How does an antibody grip a helical surface where acidic and basic side chains sit among exposed aromatic and aliphatic ones? Charges need partners or water, while hydrocarbon prefers to be covered. That is the problem posed by our target, a tetratricopeptide repeat protein from an unclassified Nostoc.

The target sequence, possibly a single domain: MSYYRSGIASNPDNIQLYHQALTIKPDDEQIHLQLGNALVRQNRFDDAIATYQTALQFHPENFEIHLELAKTLEEWH

The starting antibody Fv: VH: QVQLQQSGGGSVKPGGSLKLSCSASGFPVNEYSMSWVRQTPEKRLEWVASMGVLGNTNYPDTVKGRFTISRDTVKNIVYLQMSSLRSEDTAMYYCVRFDYSDSYWGQGTTVTVSS VL: DVLLTQTPLSLPVSLGEQASISCRSSQSPEDIKNLFRLEWYLQKPGQSPKLLIYKISNRASGVPDRFSGSGSGTDFTLKISRVEAEDLGIYYCFQRPIKTSTFGGGTKLEIK

Predicted starting complex, target first:
């Protein structure tokens, strides 16, 4: 897992790295958050929203993910 | 260049099954949401399936339980498996990538469901 | 379920005249927390649909400025200030809520 986190830190917009990391740990909340944030940076707000919502199914208490979802919903509209 | 090349249409009887294919080039299919949209003979457009980046799927009630969107990330193909087909499913089926300020459409494949 | 009602179903015009197409969403103000994007598409004869307008009023790349979108609440309008022959075809409004999507029934723009 740390190998994939280092790759993501170096290449935060490379969507394939997130897919690889989530194959190893499908419920990792930090990877979902970072994927959603990468999608927002690419103006792919509907995909980002779906990513945050998927993360909240695993981690419904995560405040940071709720916050980013709310911001992204405002931008998408 | 983003291109969507479709195949797999045809004629079937009610209750039959078909699988549509959408071969994507210019992007990996698991990096974008992919959708299927159909156009009826009356020229109405209806969204019938989507798959998001994470593989999450959505369907309207009209096809839920009968249609399944899937993807093969090695071949870079998106599929629409259609089962329990009805005459009302007769349409031109498009594979679509909806972007923020653009959209990319396949050429369309015809599905005819009749006795 | 969201419904988009387009009017008129057929819009005959003379070249050079203004055209106006209406799209009404069944979504109520209480449903606005399920945010959506309103878009307009044109399908010319023999072609797949193409995006004209996104987010109510933004023109897609290459779309002439004679096309304008507007609206608020549940009522949206597409205007063509001077209709040209290349504008003929079927116009669809399209609403993308987070999980599902809906097209309007279409408006065929044609010459009188």
């Amino acid at each position: 897992m740390s190998y994939y986190r280092s790759g993501i830190a170096s290449n935060p917009d490379n969507i394939q790295l997130y897919h690889q990391a989530l194959t190893i740990k499908p419920d990792d909340e930090q990877i979902h958050l970072q994927l959603g944030n990468a999608l927002v940076r690419q103006n792919r707000f509907d995909d980002a929203i779906a990513t945050y919502q998927t993360a909240l199914q695993f981690h419904p208490e995560n405040f940071e993910i709720h916050l980013e979802l709310a911001k992204t919903l405002e931008e998408w509209h | 260049q983003v291109q969507l090349q479709q195949s797999g249409g045809g004629s079937v009887k009610p209750g039959g099954s078909l699988k549509l294919s959408c071969s994507a080039s210019g992007f990996p299919v698991n990096e974008y949401s992919m959708s299927w949209v159909r156009q009826t003979p009356e020229k109405r457009l209806e969204w019938v399936a989507s798959m998001g980046v994470l593989g999450n799927t959505n369907y309207p009630d009209t096809v839920k339980g009968r249609f399944t969107i899937s993807r093969d990330t090695v071949k870079n193909i998106v599929y629409l498996q259609m089962s329990s087909l009805r005459s009302e499913d007769t349409a031109m089926y498009y594979c679509v990538r909806f972007d923020y300020s653009d959209s990319y459409w396949g050429q369309g494949t015809t599905v005819t469901v009749s006795s | 379920d969201v419904l988009l009602t387009q009017t008129p179903l057929s819009l005959p015009v003379s070249l050079g005249e203004q055209a106006s197409i209406s799209c009404r969403s069944s979504q109520s103000p209480e449903d606005i927390k399920n945010l959506f994007r309103l878009e307009w598409y044109l399908q010319k004869p023999g072609q797949s649909p193409k995006l004209l307008i996104y987010k109510i009023s933004n023109r897609a790349s290459g779309v002439p400025d004679r096309f304008s979108g507007s609206g608020s609440g549940t009522d949206f309008t597409l205007k063509i200030s001077r209709v040209e022959a290349e504008d003929l075809g079927i116009y669809y409004c399209f609403q993308r809520p987070i999980k599902t999507s809906t097209f309007g029934g279409g408006t065929k723009l044609e010459i009188k």

Every structure and every effect on binding here is computed, not measured. H: and L: mark the antibody's heavy and light chains, target residues carry no prefix, and numbering is sequential along each chain. Each mutant is built on the best design so far, the reference, and compared with it.

We begin with H:V53R/H:Y100R, which comes out far behind in the prediction. H:Val53 in CDR-H2 rests against Asp47, and H:Tyr100 in CDR-H3 against Asn43 and Phe45. With two arginines, the antibody docks differently: H:Arg53 forms salt bridges with Glu68 and Glu75, while H:Arg100 only grazes Glu74. The new charge pairs apparently cannot replace the original fit.

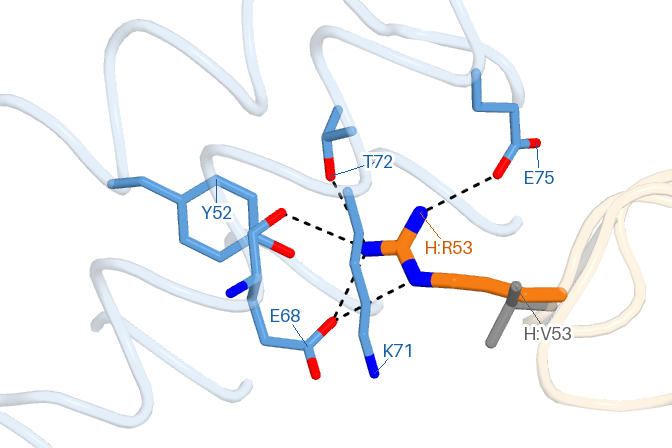
H:V53R near Glu68, Lys71, Thr72 and Glu75, with the old binder laid onto the new pose, the old side chain gray, the new one orange and target residues blue. Only one of the repeated predictions is pictured each time, with dashes for its possible hydrogen bonds; some don't hold up in repeat predictions, and the text doesn't count them.

H:Y32I/L:P29Y comes out ahead in the prediction and becomes the reference. In CDR-H1, isoleucine lies against Arg44, as tyrosine does. In CDR-L1, L:Pro29 has no steady contact, whereas L:Tyr29 reaches His77, packing against it and hydrogen bonding to its backbone. That added reach is a plausible explanation, although the mutations arrive together and share the credit.

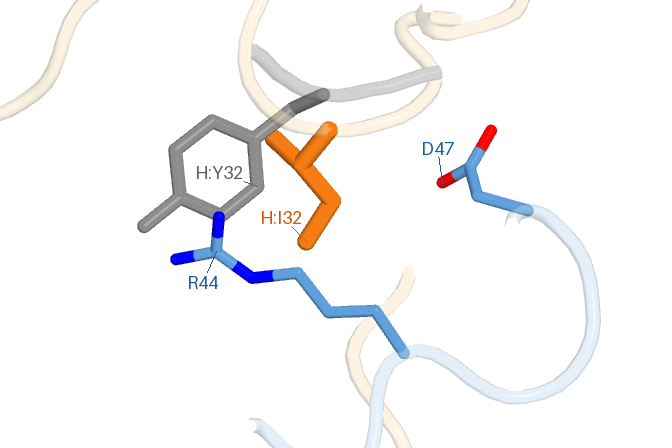
H:Y32I beside Arg44 and Asp47.

With H:S33P/L:I98M, the design falls far behind in the prediction, and no reliable docking emerges. In the reference, H:Ser33 hydrogen bonds to Asp47 through both side chain and backbone, and L:Ile98 in CDR-L3 touches Ile49 and Trp76. Proline has neither a hydroxyl nor a backbone NH to offer a carboxylate, which may be the trouble, though the flexible methionine could contribute.

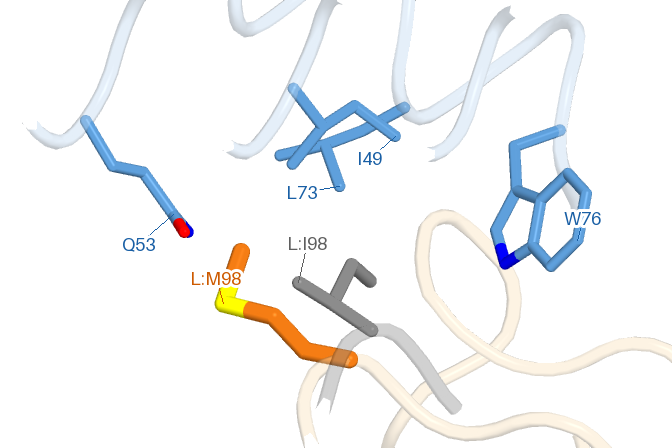
L:I98M laid onto the reference pose, among Ile49, Gln53, Leu73 and Trp76.

The prediction puts H:Y100T/L:R96I behind. Threonine hydrogen bonds to the Asn43 backbone but gives up the ring's packing against Asn43 and Phe45. In CDR-L3, replacing L:Arg96 removes a salt bridge to Asp46 and leaves only a glancing touch on Trp76. Both replacements seem too short for the job.

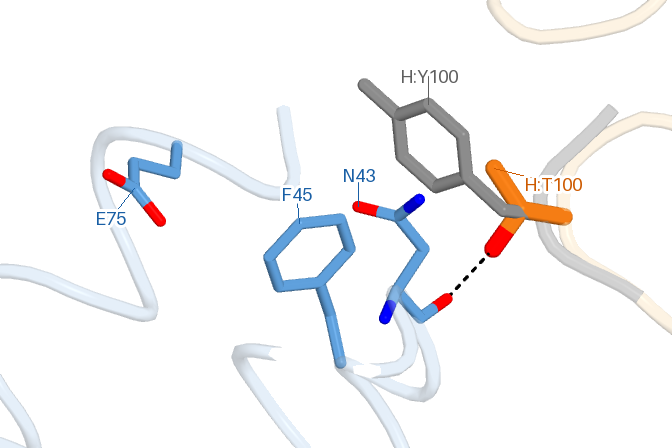
H:Y100T with Asn43, Phe45 and Glu75.

Next is H:N56Q/L:R37P, which comes out ahead in the prediction, so both mutations carry forward. H:Asn56 in CDR-H2 hardly reaches Ala50; glutamine, one methylene longer, hydrogen bonds to the Ala50 backbone and to Thr54. In CDR-L1, proline keeps arginine's contact with Trp76. The longer amide may help, and so may a stiffer loop.

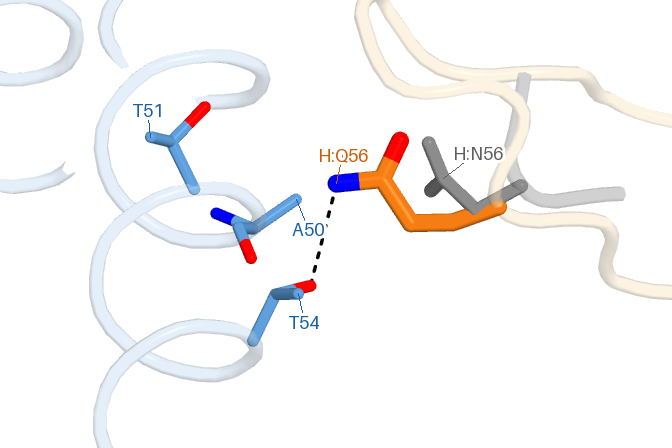
H:N56Q alongside Ala50, Thr51 and Thr54.

H:G52A/H:L54R lands far behind in the prediction, with no trustworthy placement. In the reference's CDR-H2, H:Gly52 just brushes Asp47, while H:Leu54 nestles against Leu35, Thr51 and Thr54. Pushing a charge into that uncharged patch is probably costly, but we cannot separate this from the alanine's effect.

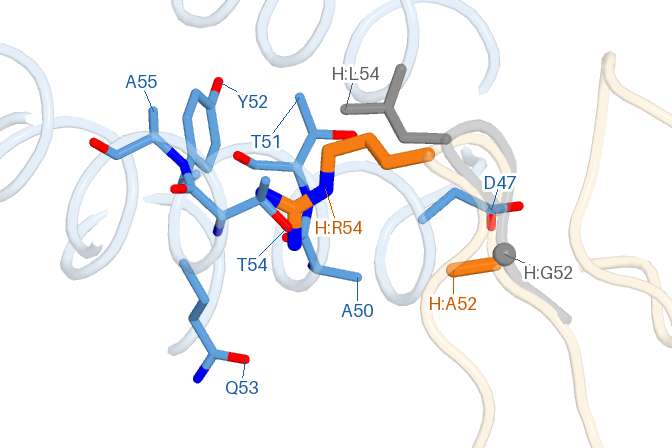
H:G52A/H:L54R laid onto the reference pose, near Asp47, Ala50, Thr51 and Thr54.

For L:P37V/L:K55M, the predicted result is also far behind. The reference has L:Pro37 against Trp76, and L:Lys55 in CDR-L2 donating a hydrogen bond to the Glu75 backbone. Methionine's side chain cannot donate that bond, a possible cause, but the mutant gives no dependable complex to inspect.

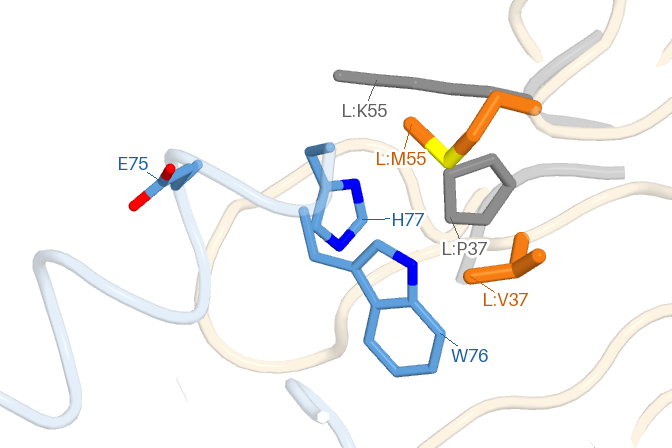
L:P37V/L:K55M laid onto the reference pose, beside Glu75, Trp76 and His77.

H:Q56E/L:K55N comes out far behind in the prediction, again without a settled docking. Glutamate lacks the amide donor that H:Gln56 can offer the Ala50 backbone, and asparagine may be too short to reach Glu75 as lysine does. Either loss could matter.

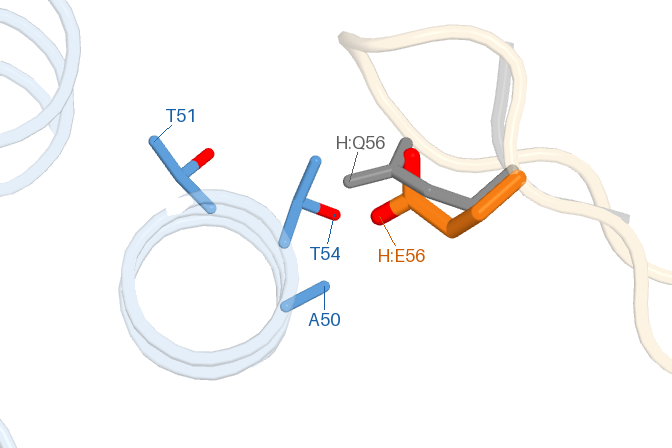
H:Q56E laid onto the reference pose, with Ala50, Thr51 and Thr54.

Now take H:I32L/H:G52Y, which moves ahead in the prediction and becomes the reference. Leucine keeps the contact with Arg44. Where glycine scarcely meets Asp47, H:Tyr52 spreads over Asp46, Asp47 and Ala50. Nearby, H:Val53 gains a backbone hydrogen bond to Asp47, though H:Leu54 leaves both threonines. The ring plausibly fills unused space, but neither mutation is tested alone.

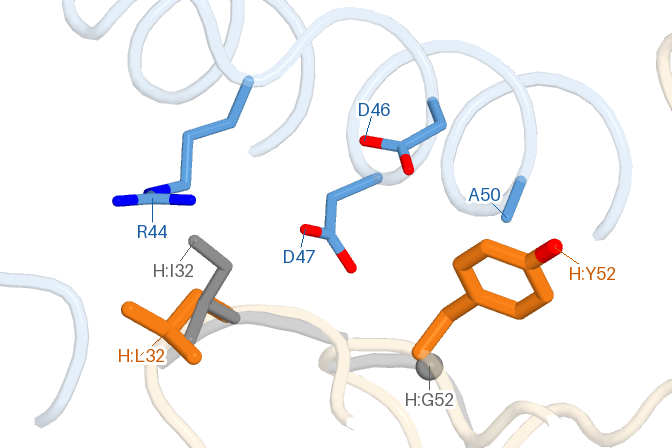
H:I32L/H:G52Y with Arg44, Asp46, Asp47 and Ala50.

H:L32Y/L:Y29F comes out behind in the prediction. Phenylalanine still lies against His77 but, lacking the hydroxyl, loses the hydrogen bond to that residue's backbone. H:Tyr32 still touches Arg44, yet the reference's salt bridge from H:Asp99 to Arg44 disappears, as does the contact of H:Val53 with Leu39. The cost could lie in either chain.

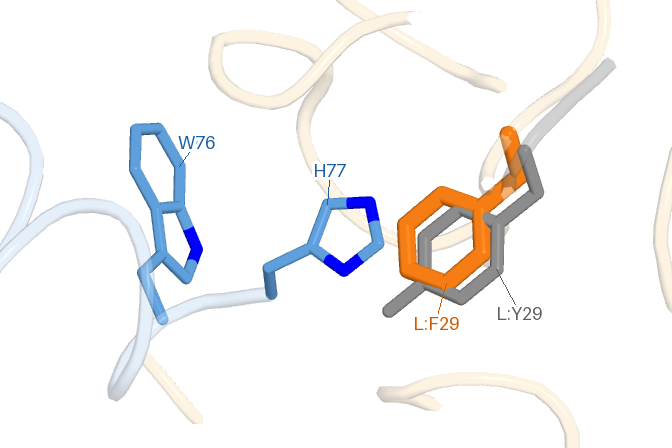
L:Y29F next to Trp76 and His77.

The prediction also places H:L32Y/L:P37R behind. Locally, that is hard to explain: both residues keep their packing, while tyrosine adds a hydrogen bond to Arg44 and arginine adds one to the Trp76 backbone. But the H:Asp99 salt bridge and the Leu39 contact vanish again, perhaps outweighing those additions.

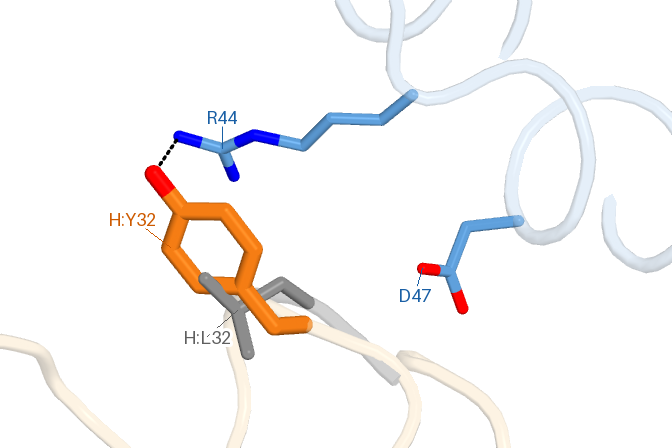
H:L32Y with Arg44 and Asp47.

H:D99W/L:F36V drops behind in the prediction. In CDR-H3, tryptophan leans on Arg44 and hydrogen bonds to the Gln42 backbone, but cannot pair charges as aspartate does. In CDR-L1, L:Phe36 spans Ile49 and Trp76, whereas valine reaches only Trp76. Lost charge pairing and reduced hydrophobic cover are both reasonable suspects.

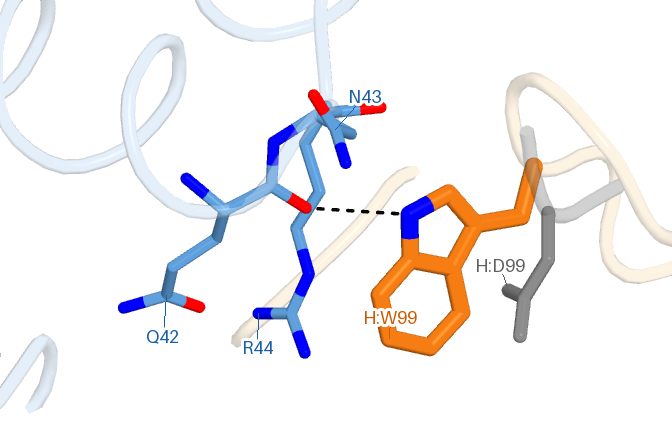
H:D99W near Gln42, Asn43 and Arg44.

H:L32Y/L:Y29P restores two starting residues and comes out behind in the prediction. Proline gives up all of tyrosine's contacts with His77. H:Tyr32 stays against Arg44, but the H:Asp99 salt bridge and Leu39 contact are missing once more. Seeing this with three different partner mutations suggests that the bulkier ring disturbs its neighbours.

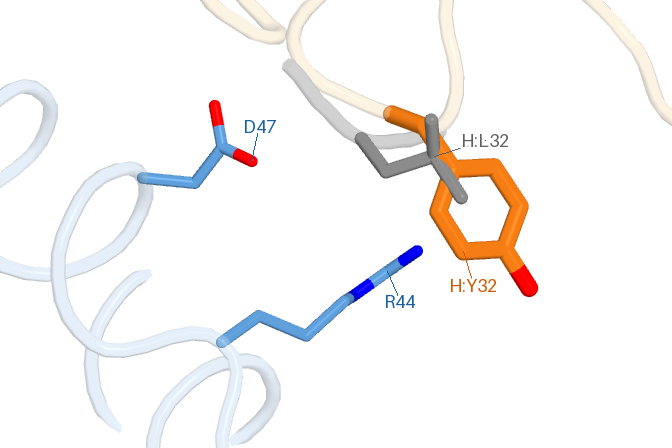
H:L32Y beside Arg44 and Asp47.

With L:P37V/L:R96F, we end up behind in the prediction. Both positions still touch Trp76, but phenylalanine cannot keep arginine's salt bridge to Asp46, the same bridge lost with isoleucine. This complex does dock with L:Val37, hinting that valine alone does not explain the result for L:P37V/L:K55M.

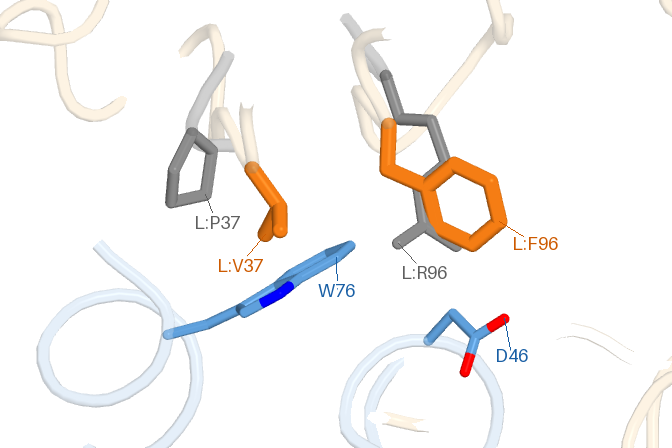
L:P37V/L:R96F with Asp46 and Trp76.

H:S33N/L:E30I comes out about level in the prediction, and the reference stays. Asparagine keeps serine's backbone hydrogen bond to Asp47, while the side-chain bond moves to Asp46. Neither L:Glu30 nor L:Ile30 in CDR-L1 makes steady contact. Trading one aspartate for its neighbour seems to cost little.

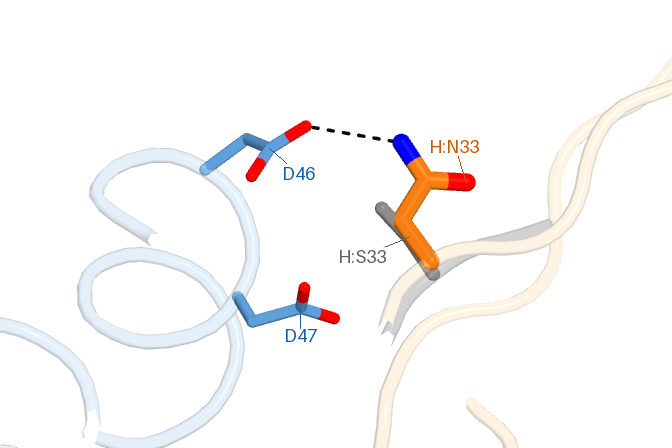
H:S33N with Asp46 and Asp47.

The best design is therefore H:Y32L/H:G52Y/H:N56Q/L:P29Y/L:R37P, which comes out far ahead of the start in the prediction, with a confidently modelled interface.

Its sequence: VH: QVQLQQSGGGSVKPGGSLKLSCSASGFPVNELSMSWVRQTPEKRLEWVASMYVLGQTNYPDTVKGRFTISRDTVKNIVYLQMSSLRSEDTAMYYCVRFDYSDSYWGQGTTVTVSS VL: DVLLTQTPLSLPVSLGEQASISCRSSQSYEDIKNLFPLEWYLQKPGQSPKLLIYKISNRASGVPDRFSGSGSGTDFTLKISRVEAEDLGIYYCFQRPIKTSTFGGGTKLEIK

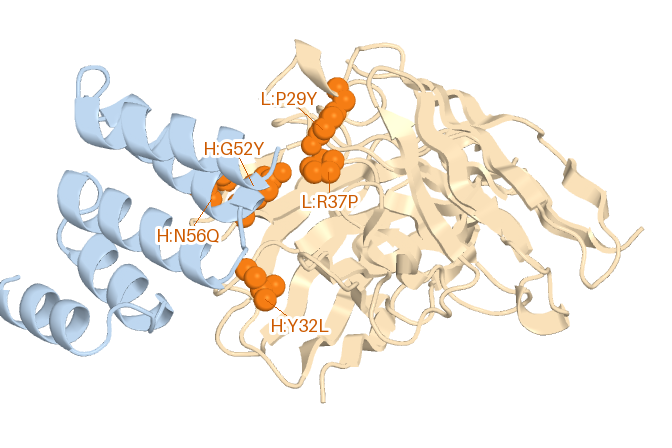
The whole final complex, with the target pale blue, the binder pale orange and side chains that differ from the start as orange spheres.

So what does this target want? At its charged centre, the predictions favor matched partners: H:Asp99 for Arg44, L:Arg96 for Asp46, and a small polar residue at H:33 whose backbone can bond to Asp47. Around these, they favor an aliphatic side chain at H:32, tyrosines at H:52 and H:100, hydrophobic H:Val53 and H:Leu54, and a long neutral amide at H:56. Toward the target's C-terminus, they favor L:Tyr29 on His77, with L:Phe36, L:Pro37 and L:Ile98 covering the patch formed by Ile49, Leu73 and Trp76.

The predictions disfavor mutants that break either salt bridge, put arginine at the packing positions H:53, H:54 or H:100, or place proline at H:33. Keeping L:Lys55 also looks prudent, although it is not among the final contacts. Since every mutant changes two residues, each of these single-position preferences remains an inference.